Nanobody mutations against an asterid SCP domain-containing protein

The target is an SCP domain-containing protein from asterids: MELPLTWDSNLENYAKWWASQRREDCRLRHSFPEGDFKLGENIYWGSGNTWTPTEAVNAWADEQKYYDYASNSCVEGQLCGHYTQIVWKSTRRVGCARVICDSGDVFMTCNYDPPGNYIGEKPY

The starting nanobody, numbered sequentially rather than by an antibody scheme: QVQLQESGGGLVQPGGSLRLSCAASGSTFSNAAMGWYRQTPGNQRELVATIAPFNFTNYADSLKGRFTISRENAENTVYLQMNSLKPEDTAIYYCKYVRLVGGDDFVAYWGQGTQVTVSS

Here is the predicted structure of the unmutated complex.
């Protein structure tokens, strides 16, 4: 029996830190350059204040419809990496945070540990 | 500018232990990522271990269980505890510091390296 993701307050604090760094510019950016360290990360931006954290998570999970397990590939022009991180076989913990940016838009980030999305590996 | 000073390298017998230290000056440590990399002649630097803010760590698969990265923010120092050393661990070990500048740019700094030699 596989365990669900467990909320981790230390990952939440990491997410709060990163979200706070985005408050002034609200740019959709990951917290470190690829290749320097590995921590799973899903980021989301929503214009205005009309969306919810649940809507962000649903958008990430809905990428499943574009993911082809047999070939470990994503429909051309679509994204699947948020979904594959959420369901990643070795990932056990999650923490999230959001910030209302100076513009009024919202930036949200979730961090995952152990990280997923290793190139050449299937999520399950 | 951030300056990195590695220490703790040297000659050790197989099976022995060393603790590498990397002290950073010129910036506050708590929101930076740090790492240890190693290099043998003729090869690219390879990852040994990294530690991110809030102490999230990663290790090269081949080194898991023998090496431990940790850090002390009050002293701006990151450590690499190396146990059960093998001749294959002989290399120059480099400290790397990565921090965010200006809200959206990452800047990396490298130390000068410290030699570890594992030989009987």

Every structure and outcome here comes from computational prediction, and none from measurement.

1. What does Pro53Ser + Phe56His + Phe106Trp do to the starting nanobody? The modelled interface deteriorates sharply. Originally, Pro53 in CDR2 rests on target Tyr14, Trp17 and Phe32, and nearby Phe56 covers a patch including target Leu11, Tyr14 and Leu39. Phe106 in CDR3 meets target Trp18, Ser31, Phe32 and Pro33. The mutant cannot be placed reliably, and no single mutation can be blamed. The starting sequence remains the template, the best design so far, on which each new mutant is built.

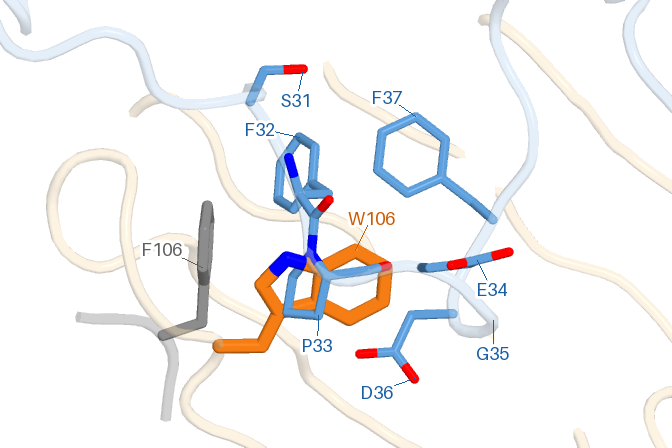
Phe106Trp is laid onto the template's pose beside target residues Ser31 to Phe37, with the old side chain gray, the new one orange and the target's residues blue. In every panel, a dashed line is a polar contact in that particular model; some don't hold up in repeat predictions, and the text doesn't count them.

2. How does Val98Ala in CDR3 fare? It is predicted to be severely damaging. Val98 lies against target Phe32, whereas the alanine mutant has no dependable docked position. Valine's branched side chain probably fills space beside the ring that a methyl group cannot.

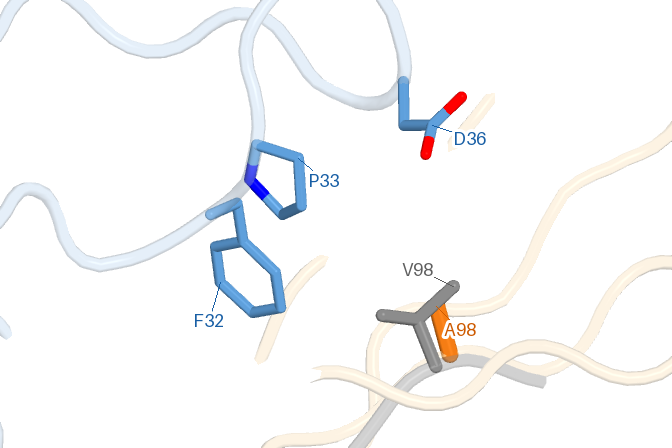
Val98Ala is shown with target Phe32, Pro33 and Asp36.

3. What follows from Lys96Asp at the base of CDR3? The modelled interface deteriorates greatly. Lys96 has no consistent target contact and the mutant's placement is uncertain, so contacts do not explain the result. Reversing the charge might repel target Asp36 or unsettle the nanobody's own loop.

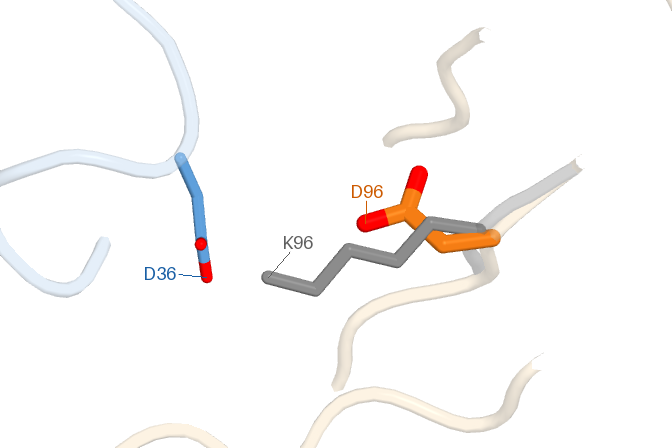
Lys96Asp is overlaid on the template's pose near target Asp36.

4. What is the effect of Phe54Glu in CDR2? It is predicted to be damaging. Phe54 lies against target Asn13, Tyr14 and Trp17, and its backbone hydrogen-bonds to target Asn10. Glutamate keeps only the Asn13 contact. Binder Ala52 gains contact with target Tyr14 as binder Pro53 loses it. A carboxylate seems a poor replacement for a ring on this aromatic helix face.

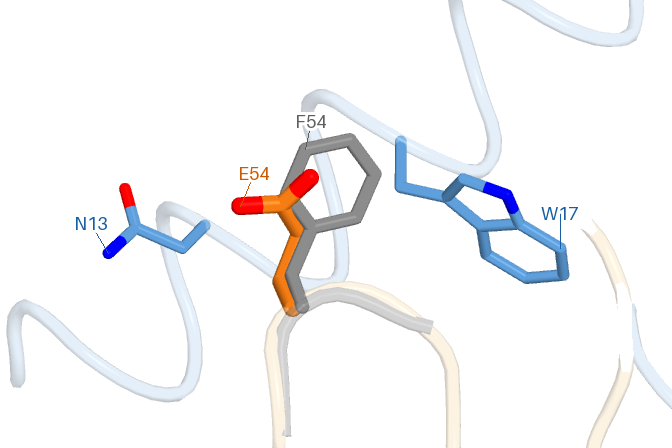
Phe54Glu appears with target Asn13 and Trp17, the old binder laid onto the new pose.

5. How does the interface respond to Asp104Ile in CDR3? The modelled interface improves, and this mutant becomes the template. Asp104 forms a salt bridge with target Arg27 but also sits near the negative charge of target Asp25. Isoleucine only grazes target Arg22, Asp25 and Arg29. With so little new packing, relief of charge repulsion is a plausible explanation.

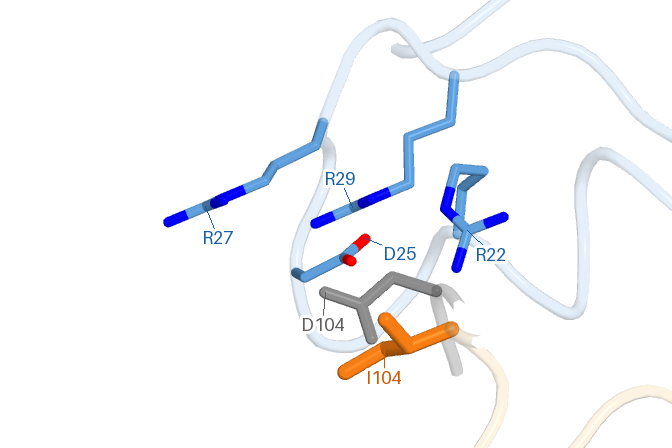
Asp104Ile is shown among target Arg22, Asp25, Arg27 and Arg29.

6. What happens with Ala33Val in CDR1? The modelled interface deteriorates markedly. Alanine fits against target Phe32 and Phe37, while valine touches only Phe37. Binder Thr50 also loses its packing and hydrogen bond with target Asp36, although binder Phe56 and Asn58 gain contacts with target Phe37. The extra bulk appears to shift how the nanobody sits on this loop.

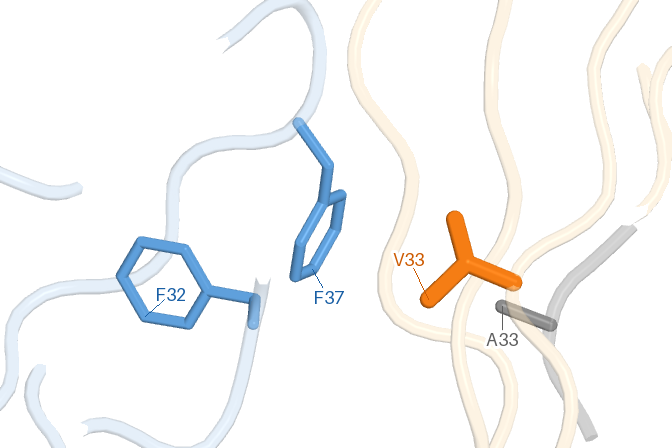
Ala33Val is drawn beside target Phe32 and Phe37.

7. How does Phe56Leu compare with the template? The mutation is predicted to be damaging. Both side chains reach target Asn10, Leu11, Tyr14 and Leu39, so the immediate partners do not explain the difference. Elsewhere, binder Thr50 separates from target Asp36, and binder Pro53 from target Trp17. The broad, flat ring may position CDR2 better than leucine does.

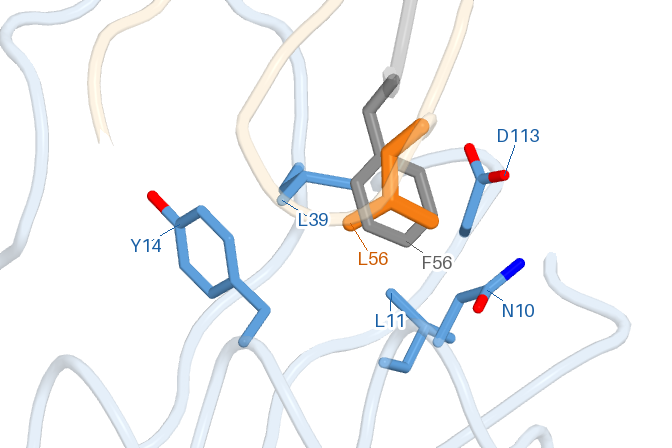
Target Asn10, Leu11, Tyr14, Leu39 and Asp113 are drawn around Phe56Leu.

8. What does Asn31Glu in CDR1 do? It is predicted to be highly damaging. Asparagine only brushes target Trp17, and glutamate makes fuller contact with it. However, binder Val98 loses target Phe32, and binder Phe106 loses target Trp18. In this template, the local gain may come at the expense of CDR3 packing.

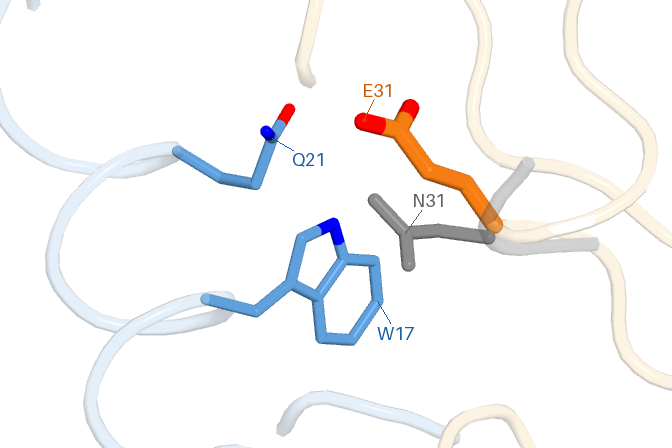
Asn31Glu is shown with target Trp17 and Gln21.

9. What comes of Leu100Arg in CDR3? The modelled interface deteriorates. Leucine contacts target Trp18 and Gln21. Arginine keeps Trp18, reaches target Arg29 and hydrogen-bonds to the backbone of target His30, but brings positive charge close to target Arg22 and Arg29. Binder Val98 and Phe106 again lose target Phe32 and Trp18, respectively. Here those costs seem to outweigh the new bond.

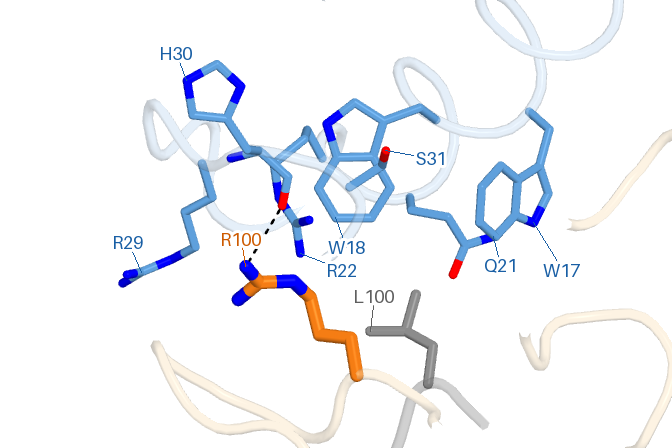
Leu100Arg appears with target residues including Trp18, Gln21, Arg22, Arg29 and His30.

10. How does Phe56Ile + Ile104Asp + Phe106Leu fare? The combination is predicted to be damaging. Ile56 lacks phenylalanine's contact with target Tyr14. Leu106 merely skims target Phe32, where the ring also covers target Trp18, Ser31 and Pro33. Asp104 gains a salt bridge with target Arg29. Lost aromatic packing is a reasonable suspect, although the effects cannot be separated.

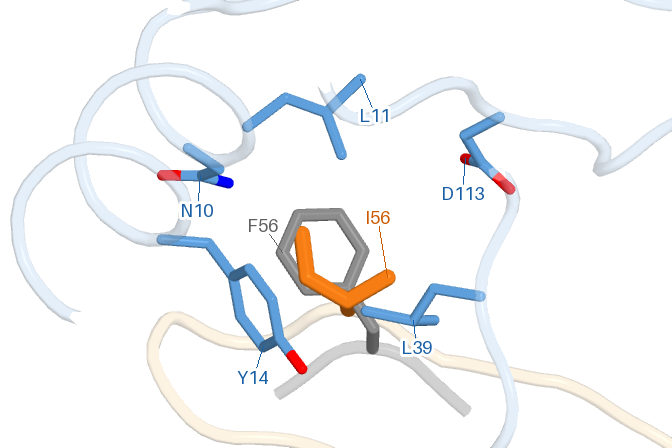
Phe56Ile is shown with target Asn10, Leu11, Tyr14, Leu39 and Asp113.

11. What is the result of Phe54Leu? The modelled interface deteriorates. Leucine touches target Leu11 and Tyr14, giving up target Asn13 and Trp17 and the backbone hydrogen bond to target Asn10. Binder Phe56 also loses target Asn10 and Tyr14. Hydrophobic character alone appears insufficient at position 54.

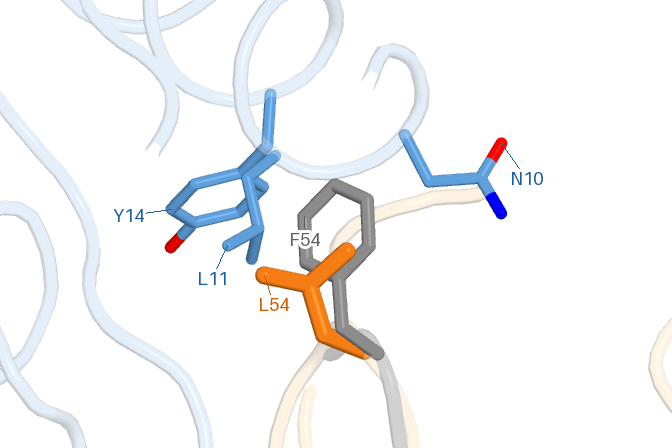
Phe54Leu is seen beside target Asn10, Leu11 and Tyr14, with the old binder laid onto the new pose.

12. What does Phe106Arg do? It is predicted to be severely damaging. The template's ring sits against target Trp18, Ser31, Phe32 and Pro33, but no trustworthy arrangement emerges for the mutant. A flexible, charged side chain probably suits this largely nonpolar surface poorly.

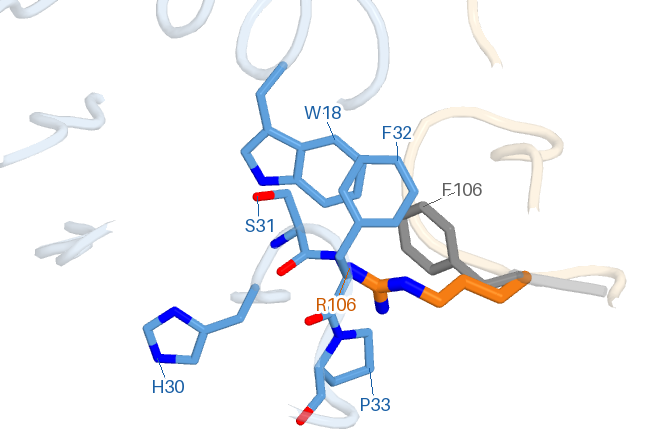
Phe106Arg is overlaid on the template's pose with target Trp18 and His30 to Pro33.

13. How does the interface respond to Phe54Val? The modelled interface deteriorates steeply. The mutant's position is too uncertain to assign contacts. Short, branched valine presumably cannot span target Asn13, Tyr14 and Trp17 as phenylalanine does, consistent with the need for ring size and shape suggested by glutamate and leucine.

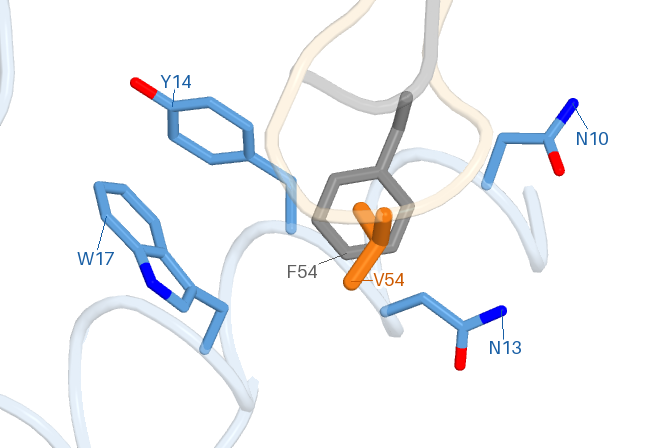
Phe54Val is drawn with target Asn10, Asn13, Tyr14 and Trp17.

14. What follows from Asn31Asp? The mutation is predicted to be damaging. Aspartate turns a glancing contact with target Trp17 into firmer packing, with no other contact changes to explain the decline. Since glutamate also fares poorly here, negative charge at position 31 may be unfavorable in this template.

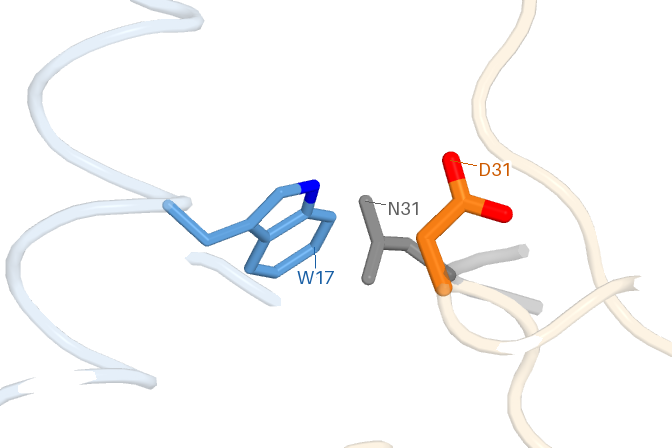
Asn31Asp is shown next to target Trp17.

15. What happens with Asn31Glu + Ala52Leu + Ile104Asp? The modelled interface improves, and all three mutations enter the template. In CDR2, Ala52 scarcely reaches target Phe37, whereas leucine nestles among target Tyr14, Phe32, Phe37 and Leu39. Glu31 packs against and hydrogen-bonds to target Trp17. The restored Asp104 forms salt bridges with target Arg27 and Arg29, though it is again near target Asp25. Filling a hydrophobic gap with Leu52 is an attractive explanation, given the earlier results at positions 31 and 104, but no mutant isolates it.

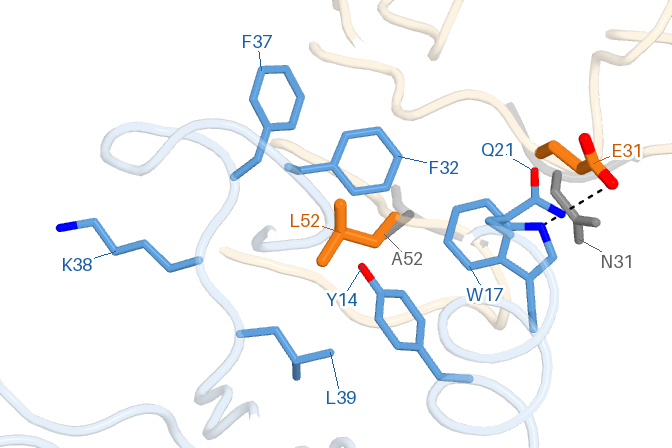
Ala52Leu and Asn31Glu appear with target residues including Tyr14, Trp17, Phe32, Phe37 and Leu39.

16. How does Phe106Tyr compare with this template? It is predicted to be tolerated, leaving the interface about as good as before, and the template keeps Phe106. Tyrosine preserves the packing against target Ser31, Phe32 and Pro33 and adds hydrogen bonds to the backbone of target His30 and Ser31. The ring seems to matter most, with the new bonds perhaps only repaying the cost of taking a hydroxyl out of water.

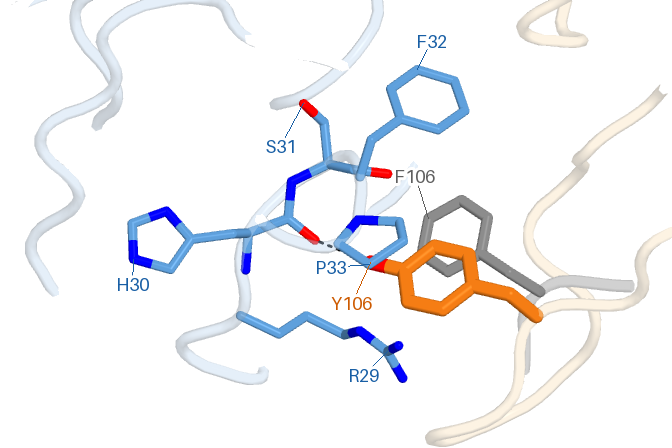
Phe106Tyr is shown along target residues Arg29 to Pro33.

17. What is the effect of Thr50Asn + Phe54Met + Asp104Gln? The modelled interface deteriorates substantially. In CDR2, Asn50 keeps threonine's contact with target Phe37 and its hydrogen bond to the backbone of target Asp36, but no longer packs against Asp36. Met54 loses target Trp17 and the bond to target Asn10. Gln104 trades the salt bridges for a hydrogen bond from its backbone to target Arg29. Any of these changes could contribute.

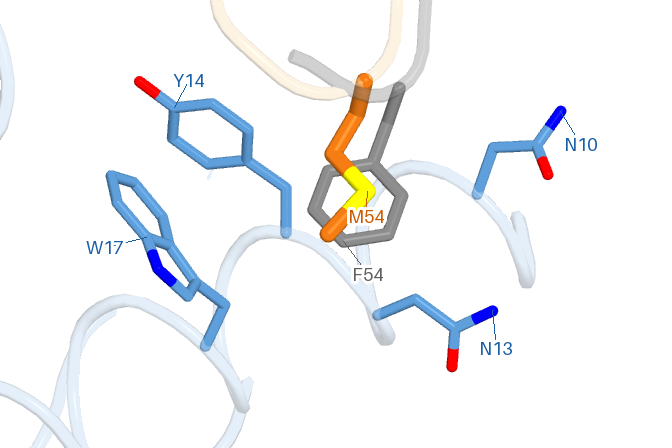
Phe54Met is drawn beside target Asn10, Asn13, Tyr14 and Trp17.

18. What does Leu100Arg do in the template carrying Glu31, Leu52 and Asp104? It is predicted to be advantageous and is kept. Arginine retains leucine's contact with target Trp18 and again adds target Arg29 and a hydrogen bond to the backbone of target His30, despite the nearby positive charges. This time binder Val98 gains target Pro33. The backbone of binder Gly103 switches from target Arg22 to Arg29, and binder Asp104 loses its bridge to target Arg27. Asp104, absent in mutant 9, may offset the added charge, although the templates also differ at positions 31 and 52.

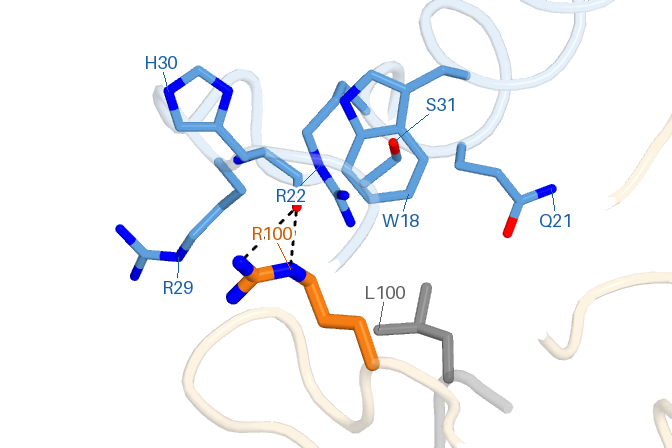
Leu100Arg is shown with target Trp18, Gln21, Arg22 and Arg29 to Ser31.

The best design is Asn31Glu + Ala52Leu + Leu100Arg, whose modelled interface is confidently predicted and greatly improved over the start: QVQLQESGGGLVQPGGSLRLSCAASGSTFSEAAMGWYRQTPGNQRELVATILPFNFTNYADSLKGRFTISRENAENTVYLQMNSLKPEDTAIYYCKYVRRVGGDDFVAYWGQGTQVTVSS

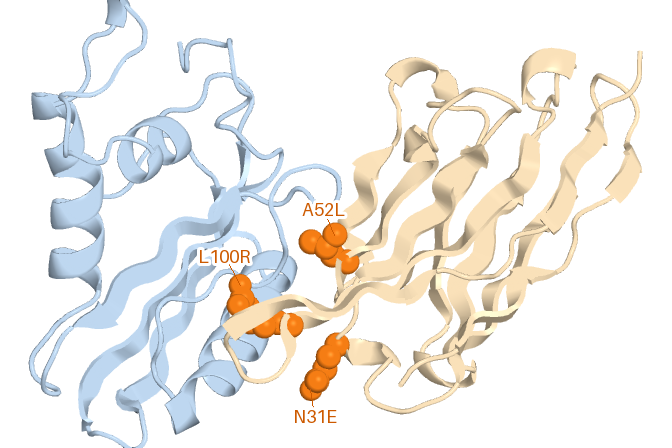
The final complex has the target in pale blue and the binder in pale orange, with side chains that differ from the start as orange spheres.

Against this target, the predictions favor a binder that covers the helix face around target Tyr14, Trp17 and Trp18 together with the loop bearing target Phe32, Phe37 and Leu39. Aromatic rings appear to carry much of that interface. Phenylalanine is preferred over every replacement tried at binder positions 54 and 56, while position 106 accepts phenylalanine or tyrosine. Between the rings, size matters: the favored binder has a small alanine at 33, a branched valine at 98, and leucine at 52 beside Pro53, although those last two are never changed alone.

Around this core, the best model has polar contacts from binder Thr50 and framework Tyr37 to target Asp36, from binder Asn58 to the backbone of target Lys38, and from binder Arg100, Gly103 and Asp104 to target Arg29 or His30. The preferred charges depend on their surroundings. Binder Glu31, Arg100 and Asp104 all belong to the best design, yet each fares worse than an uncharged residue in an earlier comparison, so the predictions support them together and alongside Leu52.

The predictions argue against replacing the binder's interface rings with aliphatic or charged side chains, enlarging Ala33, shrinking Val98 or reversing the charge of Lys96. They favor preserving the hydrophobic fit first, then judging each added charge or hydrogen bond in the design that will carry it.